Engineer: The target is an acetyltransferase (GNAT) domain protein from Pseudomonadota: MLRALIERARLQQVHVLVGGIDATNAGSVALHRKLGFLHAGTITQAGFKFGRWLDLAFYQLTLDTPLRPVDG

The starting binder is an antibody Fv: VH: QVQLVQSGAEVKKPGSSVKVSCKASGGSFRVYTIGWVRQAPGQGLEWVGSVFPPLGIKNYARKFQGRVTITADKSSNIAYMELTSLRFEDTAVYYCARANLVSLGDDEWAPGFAGDVWGQGTTVTVSS VL: QSALTQPPSASGSPGQSVTISCTGTYNDVVDLDYVSWYQQHAGKVPKLMIFEVSKRPSGVPDRFSGSKSGNTASLTVSGLQAEDEADYYCSSSDIVTLRAVFGGGTKLTVL

Folding the sequences together gives this model.
Amino acid sequence: MLRALIERARLQQVHVLVGGIDATNAGSVALHRKLGFLHAGTITQAGFKFGRWLDLAFYQLTLDTPLRPVDG
Amino acid sequence: QVQLVQSGAEVKKPGSSVKVSCKASGGSFRVYTIGWVRQAPGQGLEWVGSVFPPLGIKNYARKFQGRVTITADKSSNIAYMELTSLRFEDTAVYYCARANLVSLGDDEWAPGFAGDVWGQGTTVTVSS
Amino acid sequence: QSALTQPPSASGSPGQSVTISCTGTYNDVVDLDYVSWYQQHAGKVPKLMIFEVSKRPSGVPDRFSGSKSGNTASLTVSGLQAEDEADYYCSSSDIVTLRAVFGGGTKLTVL
Repeated sequence: MLRALIERARLQQVHVLVGGIDATNAGSVALHRKLGFLHAGTITQAGFKFGRWLDLAFYQLTLDTPLRPVDG
Repeated sequence: QVQLVQSGAEVKKPGSSVKVSCKASGGSFRVYTIGWVRQAPGQGLEWVGSVFPPLGIKNYARKFQGRVTITADKSSNIAYMELTSLRFEDTAVYYCARANLVSLGDDEWAPGFAGDVWGQGTTVTVSS
Repeated sequence: QSALTQPPSASGSPGQSVTISCTGTYNDVVDLDYVSWYQQHAGKVPKLMIFEVSKRPSGVPDRFSGSKSGNTASLTVSGLQAEDEADYYCSSSDIVTLRAVFGGGTKLTVL
């Protein structure tokens, strides 16, 4: 579940969570946007499922963690 | 078939820097994570860091944070690892490897690291 | 010190099965859902044998299998052959932090 990954990212002090989804999956695209993800890029024919190549739309969520960032 | 060809061996003094290159031959970095893994003499494999060139996403092992920079030049299909402030314990063979996206299920993928193609390795010797 | 612990050695006779373990050594830091296994013969580059716990790359014989239970991933080599003598490394890839870690390696000897 995408919300569980977001919670895990906060607990692990991650600043940016990244995921790629089927670019034609309007429901998944809508869910990512609803949860505050922004489109970061689309890579053509980057995934394979159901016997076909999929264009992957990559989304990123910028989090407010770490609360005390350090140089990196 | 894709091959990763790395730059040649380096002998360096402590406190200096080294930059190792990794060129994809017969393919490109379009959809792959490029990772760097080192192996000190008689020791195991140690992950140094990775870059996902399509998005410029970079991650480093905590022990190398601040000393390592991993980059990729998509126009030349060359990835680089630069390690600064070299110490005697940085003596190792440095490998580059490429990895496919990791499937998360539910039609979602992430840039993870499972290296399916490896470069030949670059020996870096830190000696005074 | 690796977050993944492997036995330093394992052995078996030709035709037997050998299982190599890979155990997380810190609380919930290590994600065993994305474990890979690598074979490395002396003087050679590592070769991916298993990824995503139990998947085999093309060209890897099905006598190499992977599994996990609890905080331990396992590589099983069945029908052991002389050419299986090598070092074996597990690795975990964290899909949230995008970091990875290797186990310390296991030297497999074929008797």

Where do they meet?

Analyst: Every structure and outcome here is predicted rather than measured. H: and L: mark the heavy and light chains, each numbered sequentially, and unprefixed residues are the target's.

The heavy chain covers hydrophobic strand residues, including Val18, Ile43 and Phe58. The light chain meets a helix bearing Arg8 and Gln12.

Engineer: Would H:Leu101 to His with H:Asp106 to Ser be a step backward?

Analyst: Yes, predicted binding worsens greatly. In CDR-H3, H:Leu101 rests against Phe58, while H:Asp106 has no regular partner. The candidate cannot be placed reliably. Polar histidine may suit that greasy patch poorly, but either edit could be responsible.

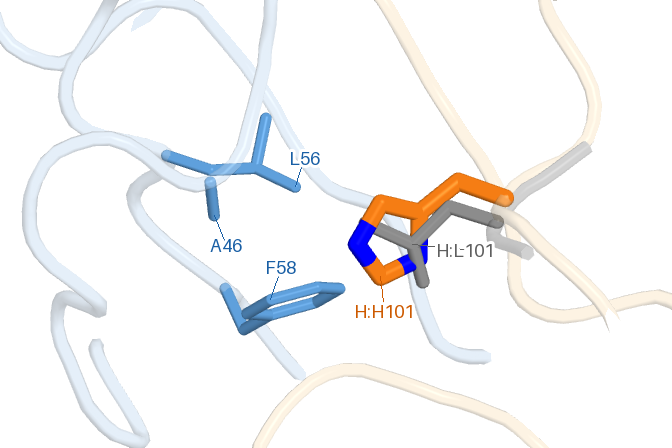
H:Leu101 to His, old side chain gray and new orange, with the target's Ala46, Leu56 and Phe58 in blue. Only one of the repeated predictions is pictured each time, with dashes for its possible hydrogen bonds; the discussion ignores those that don't recur across predictions.

Engineer: Should H:Leu101 to Pro be considered a gain-of-binding edit?

Analyst: No, it is predicted to lose binding. No dependable arrangement emerges. Proline may bend the loop and, like histidine, probably cannot reproduce leucine's fit against Phe58.

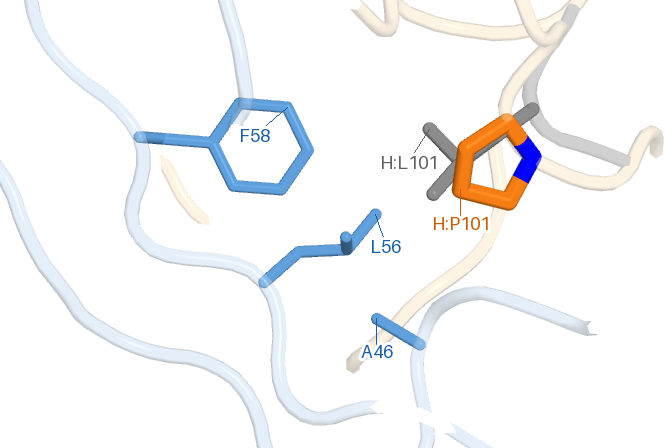
H:Leu101 to Pro, near Ala46, Leu56 and Phe58.

Engineer: Would H:Val102 to Leu improve our hit?

Analyst: No, it's computed to be a lateral change. Neither side chain at this CDR-H3 position consistently reaches the target. Contacts appear elsewhere with Ile43, Gln12 and Leu5, without clear benefit, so the starting design stays.

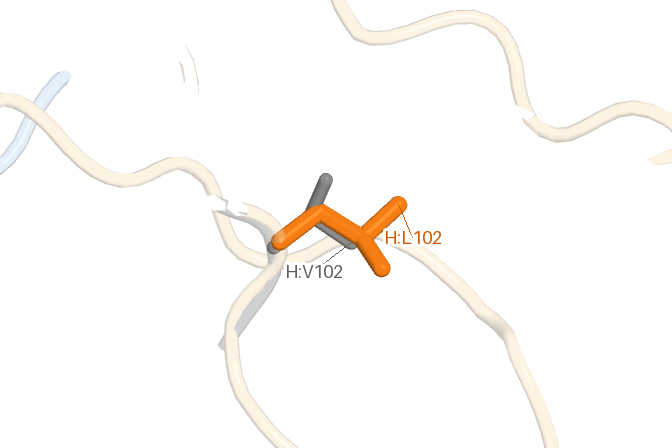
H:Val102 to Leu, with no target residue close enough to show.

Engineer: With H:Ile57 to Val and H:Trp109 to Leu, would the complex be more or less stable?

Analyst: Less stable, by prediction. H:Ile57 in CDR-H2 touches Val18, while H:Trp109 in CDR-H3 lies against Leu56 and hydrogen-bonds with Gly20, backbone to backbone. The candidate's placement is uncertain. Both side chains shrink and may leave gaps, though their effects cannot be separated.

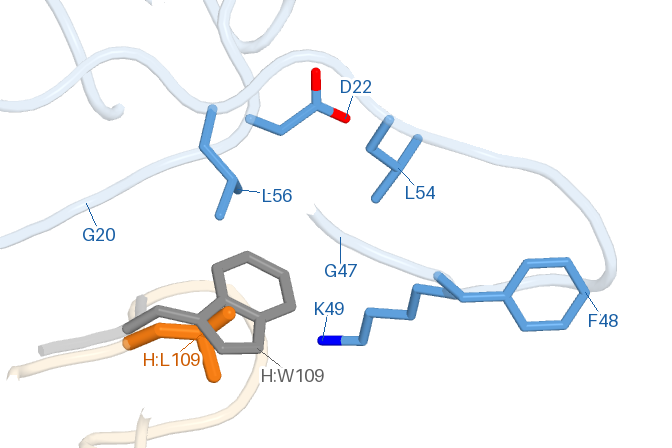
H:Trp109 to Leu, near Gly20, Lys49, Leu54 and Leu56.

Engineer: Would H:Leu55 to Ser set the binder back?

Analyst: Yes, modelled binding falls sharply. This CDR-H2 leucine covers Ala40 and Phe58, and with serine the antibody has no convincing position. A small polar group probably leaves that nonpolar surface exposed.

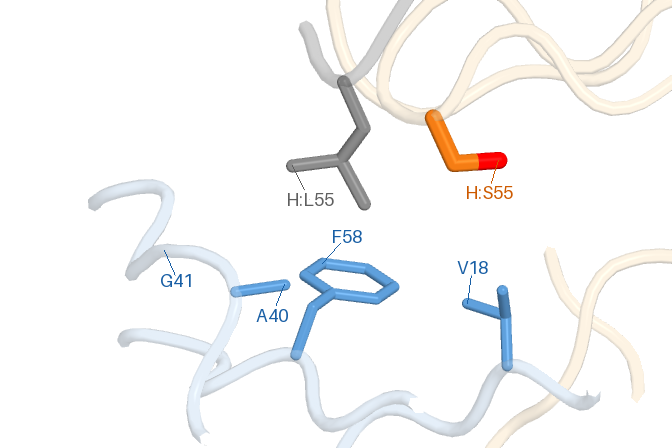
H:Leu55 to Ser, near Val18, Ala40 and Phe58.

Engineer: Does H:Phe52 to Leu count as a gain?

Analyst: No, it is expected to lose binding. The CDR-H2 ring spans Ile43 and Phe58, whereas leucine yields no trustworthy complex. Hydrophobicity alone seems insufficient, so the ring's size or flatness may matter.

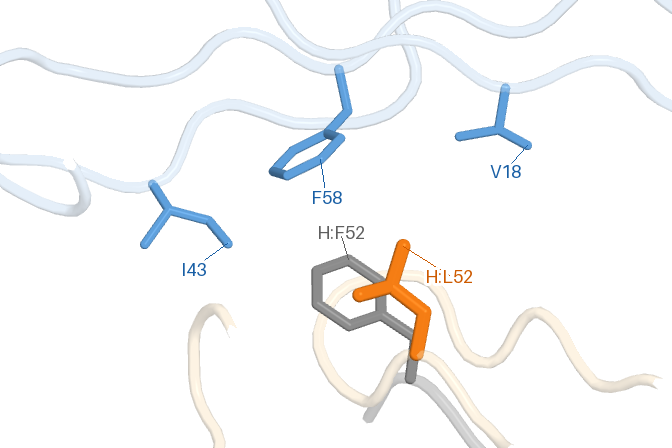
H:Phe52 to Leu, near Val18, Ile43 and Phe58.

Engineer: Would adopting H:Gly105 to Asp with H:Trp109 to Phe improve our hit?

Analyst: Yes, a large predicted improvement, making this the best design so far. H:Phe109 keeps the Gly20 backbone bond and Leu56 contact, and adds Gly47, Lys49 and Leu54. H:Asp105 reaches Met1, where glycine had no steady partner.

Nearby, H:Asp107 loses its salt bridge to Lys49, which instead hydrogen-bonds with H:Ser103 and the backbone of H:Leu104. The smaller ring may let the loop seat better, but neither edit can take sole credit. Both carry forward.

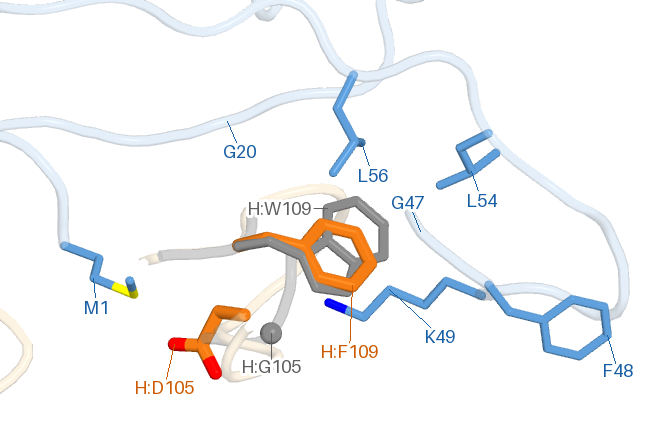
H:Trp109 to Phe and H:Gly105 to Asp, with Met1, Gly20, Gly47, Lys49, Leu54 and Leu56.

Engineer: If H:Ile57 to Tyr went in, would the complex be more or less stable?

Analyst: More stable in the prediction, and the edit is kept. Tyrosine preserves the Val18 contact and extends to Gln60, touching it and forming a hydrogen bond. A ring with a polar tip plausibly suits this mixed surface, although contacts slip between H:Gln65 and Gly72, and between H:Leu104 and Met1.

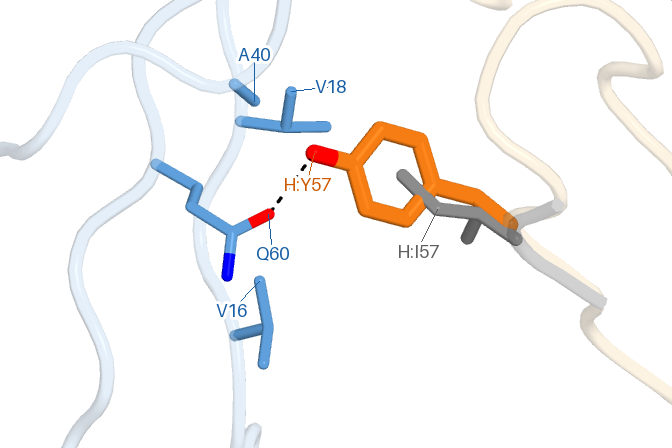
H:Ile57 to Tyr, near Val18 and Gln60.

Engineer: Would L:Leu98 to Gln be a step backward?

Analyst: No, the prediction is more like standing still. Either residue at this CDR-L3 position only grazes Val18. H:Glu108 gains a backbone hydrogen bond to Lys49 without evident advantage, so leucine stays.

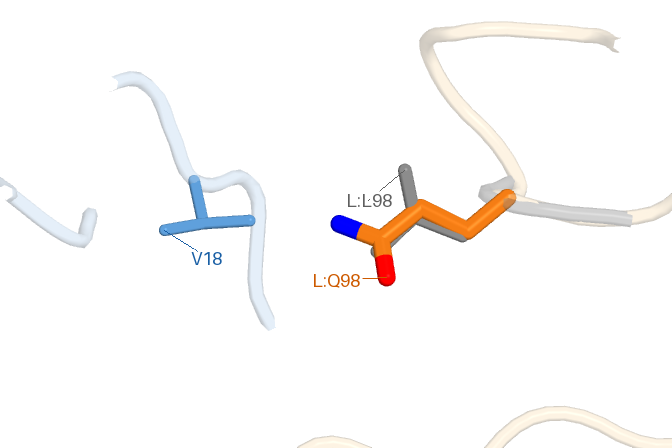
L:Leu98 to Gln, beside Val18.

Engineer: Should H:Pro111 to Thr with L:Asp31 to Gly be considered a gain-of-binding candidate?

Analyst: No, it loses predicted binding. H:Pro111 in CDR-H3 sits against Val18, which threonine hardly reaches. In CDR-L1, glycine removes the salt bridge to Arg8, although L:Val30 now touches that arginine. CDR-H3 also loses contact with Ile21. The missing charge pair is a plausible cause, but it isn't isolated.

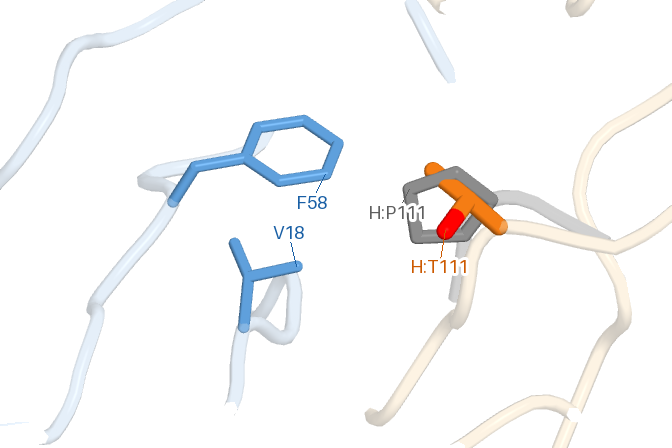
H:Pro111 to Thr, near Val18 and Phe58.

Engineer: Would L:Leu98 to Phe improve on the best design so far?

Analyst: No, it's a predicted setback. Leucine's faint touch on Val18 disappears, and H:Tyr57 trades its Gln60 hydrogen bond for one to the Val16 backbone. Since glutamine is tolerated here, the bulky ring may be disturbing its neighbours.

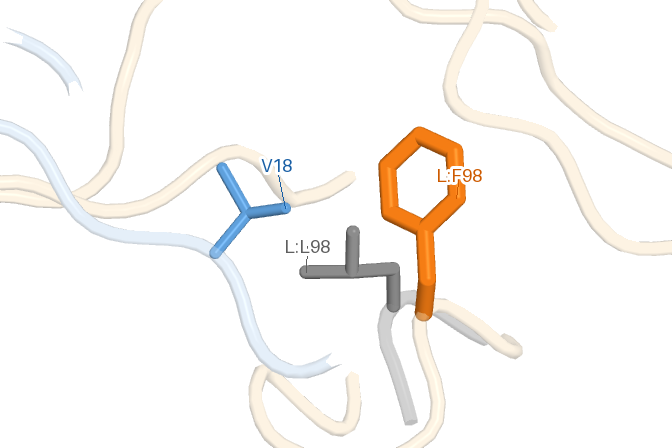
L:Leu98 to Phe, beside Val18.

Engineer: Would H:Pro54 to Thr with L:Asp94 to Glu make the complex more or less stable?

Analyst: Far less stable, as modelled. Threonine retains proline's contact with Ile43. In CDR-L3, however, L:Asp94 forms a salt bridge with Arg8 and a hydrogen bond with Gln12, while glutamate merely brushes Gln12. L:Val96 also leaves Arg8 and Ala9. The longer acid may misalign this loop against the helix, though losing proline could contribute.

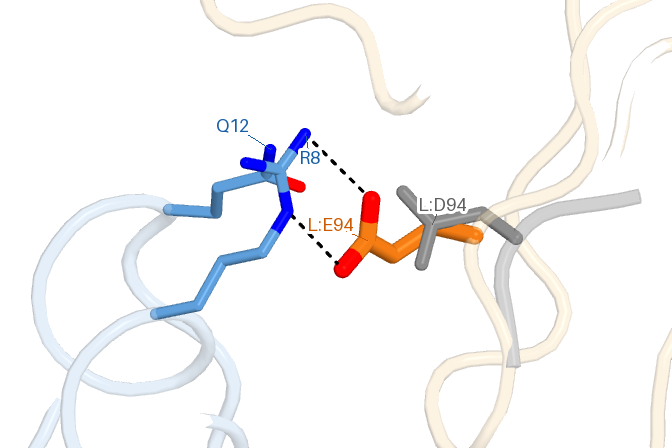
L:Asp94 to Glu, near Arg8 and Gln12.

Engineer: Is H:Asp107 to Lys a step backward?

Analyst: Yes, computed binding is much worse. In the best design so far, this aspartate nestles among Ile21, Asp22, Asn25 and Phe50, hydrogen-bonding to Asn25, Ser28 and the Asp22 backbone. Lysine only skims the pocket. The site appears to need a short hydrogen-bond acceptor, and lysine is a long, positive donor.

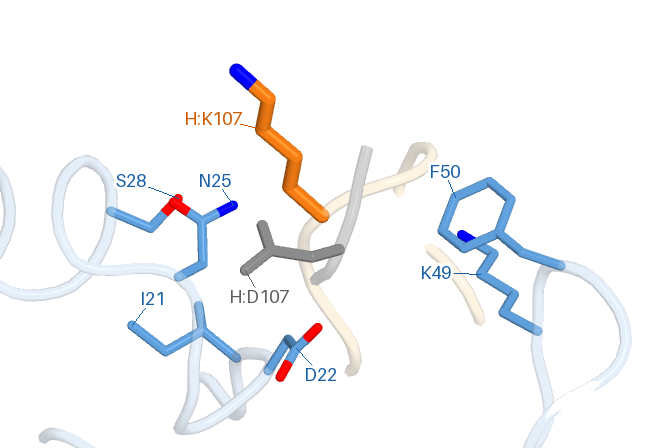
H:Asp107 to Lys, near Ile21, Asp22, Asn25, Ser28 and Phe50.

Engineer: Is H:Pro111 to Ile a gain-of-binding edit?

Analyst: Yes, it gains predicted binding and carries forward. Its contact shifts from Val18 to Phe58, and the H:Glu108 backbone bonds to Lys49, while some packing on Ile43, Ile21 and Leu5 is lost. The branched hydrocarbon probably helps bury Phe58.

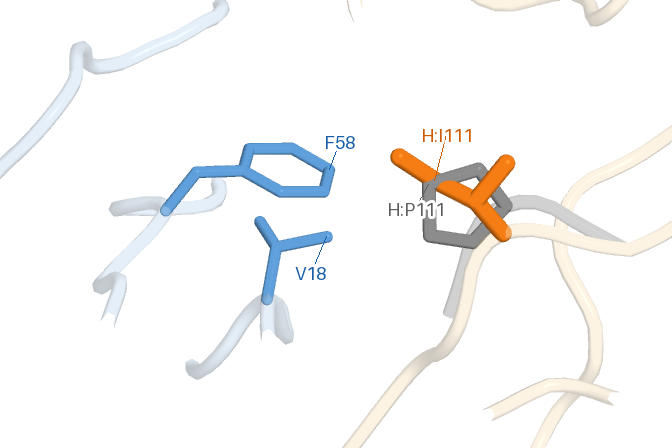
H:Pro111 to Ile, near Val18 and Phe58.

Engineer: Would switching to the H:Leu104 to Tyr candidate improve our hit?

Analyst: No, a setback is expected. In the best design so far, H:Leu104 again touches Met1, and its backbone bonds to Lys49. Tyrosine gives up both for Leu5. Although H:Asp105 picks up a backbone bond to Lys49, H:Asp107 loses its hold on Ile21, Phe50 and the Asp22 backbone, suggesting that the larger residue displaces the loop.

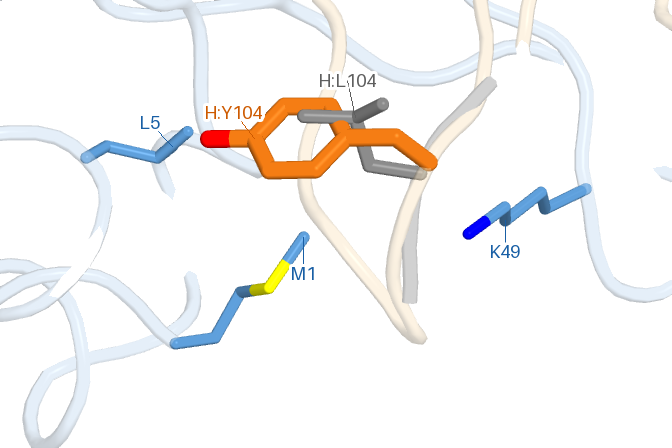
H:Leu104 to Tyr, near Met1, Leu5 and Lys49.

Engineer: With L:Leu32 to Ile, would the complex be more or less stable?

Analyst: About equally stable by prediction, so the edit isn't kept. Neither CDR-L1 residue engages the target steadily, and H:Asp107 loses its Phe50 contact at no apparent cost.

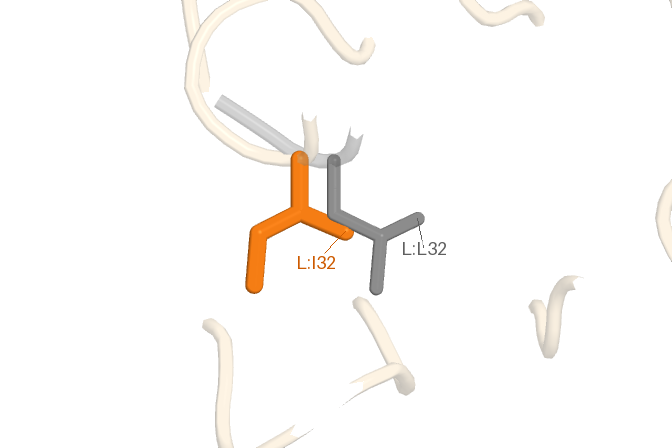
L:Leu32 to Ile, with no target residue close enough to show.

Engineer: Which design is best overall?

Analyst: The one combining H:Ile57 to Tyr, H:Gly105 to Asp, H:Trp109 to Phe and H:Pro111 to Ile. It is predicted to bind far better than the start, with a confidently modelled interface: VH: QVQLVQSGAEVKKPGSSVKVSCKASGGSFRVYTIGWVRQAPGQGLEWVGSVFPPLGYKNYARKFQGRVTITADKSSNIAYMELTSLRFEDTAVYYCARANLVSLDDDEFAIGFAGDVWGQGTTVTVSS VL: QSALTQPPSASGSPGQSVTISCTGTYNDVVDLDYVSWYQQHAGKVPKLMIFEVSKRPSGVPDRFSGSKSGNTASLTVSGLQAEDEADYYCSSSDIVTLRAVFGGGTKLTVL

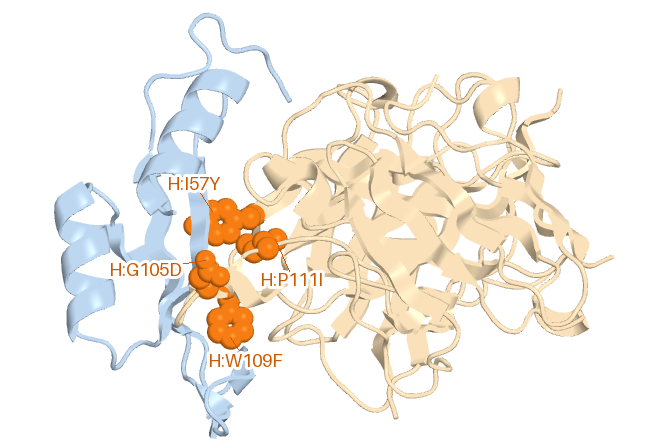
The final complex, with the target pale blue, the binder pale orange and the changed side chains as orange spheres.

Engineer: What does this target want from a binder?

Analyst: The predictions favor hydrophobic cover around Phe58: a ring at H:Phe52, and aliphatic side chains at H:Leu55, H:Leu101 and H:Ile111. Beside that patch, H:Tyr57 offers Gln60 a polar tip.

In CDR-H3, they favor a short acid at H:Asp107, leucine at H:Leu104, and H:Phe109 with its backbone paired to Gly20, although that ring's benefit is seen only alongside H:Asp105. At the helix, they favor L:Asp31 and L:Asp94 facing Arg8, also on evidence from paired edits.

They argue against shrinking the residues over Phe58 or making them polar, reversing the charge of H:Asp107, and putting bulky rings at H:Leu104 or L:Leu98. Conservative edits at positions that don't reach the target offer no predicted gain.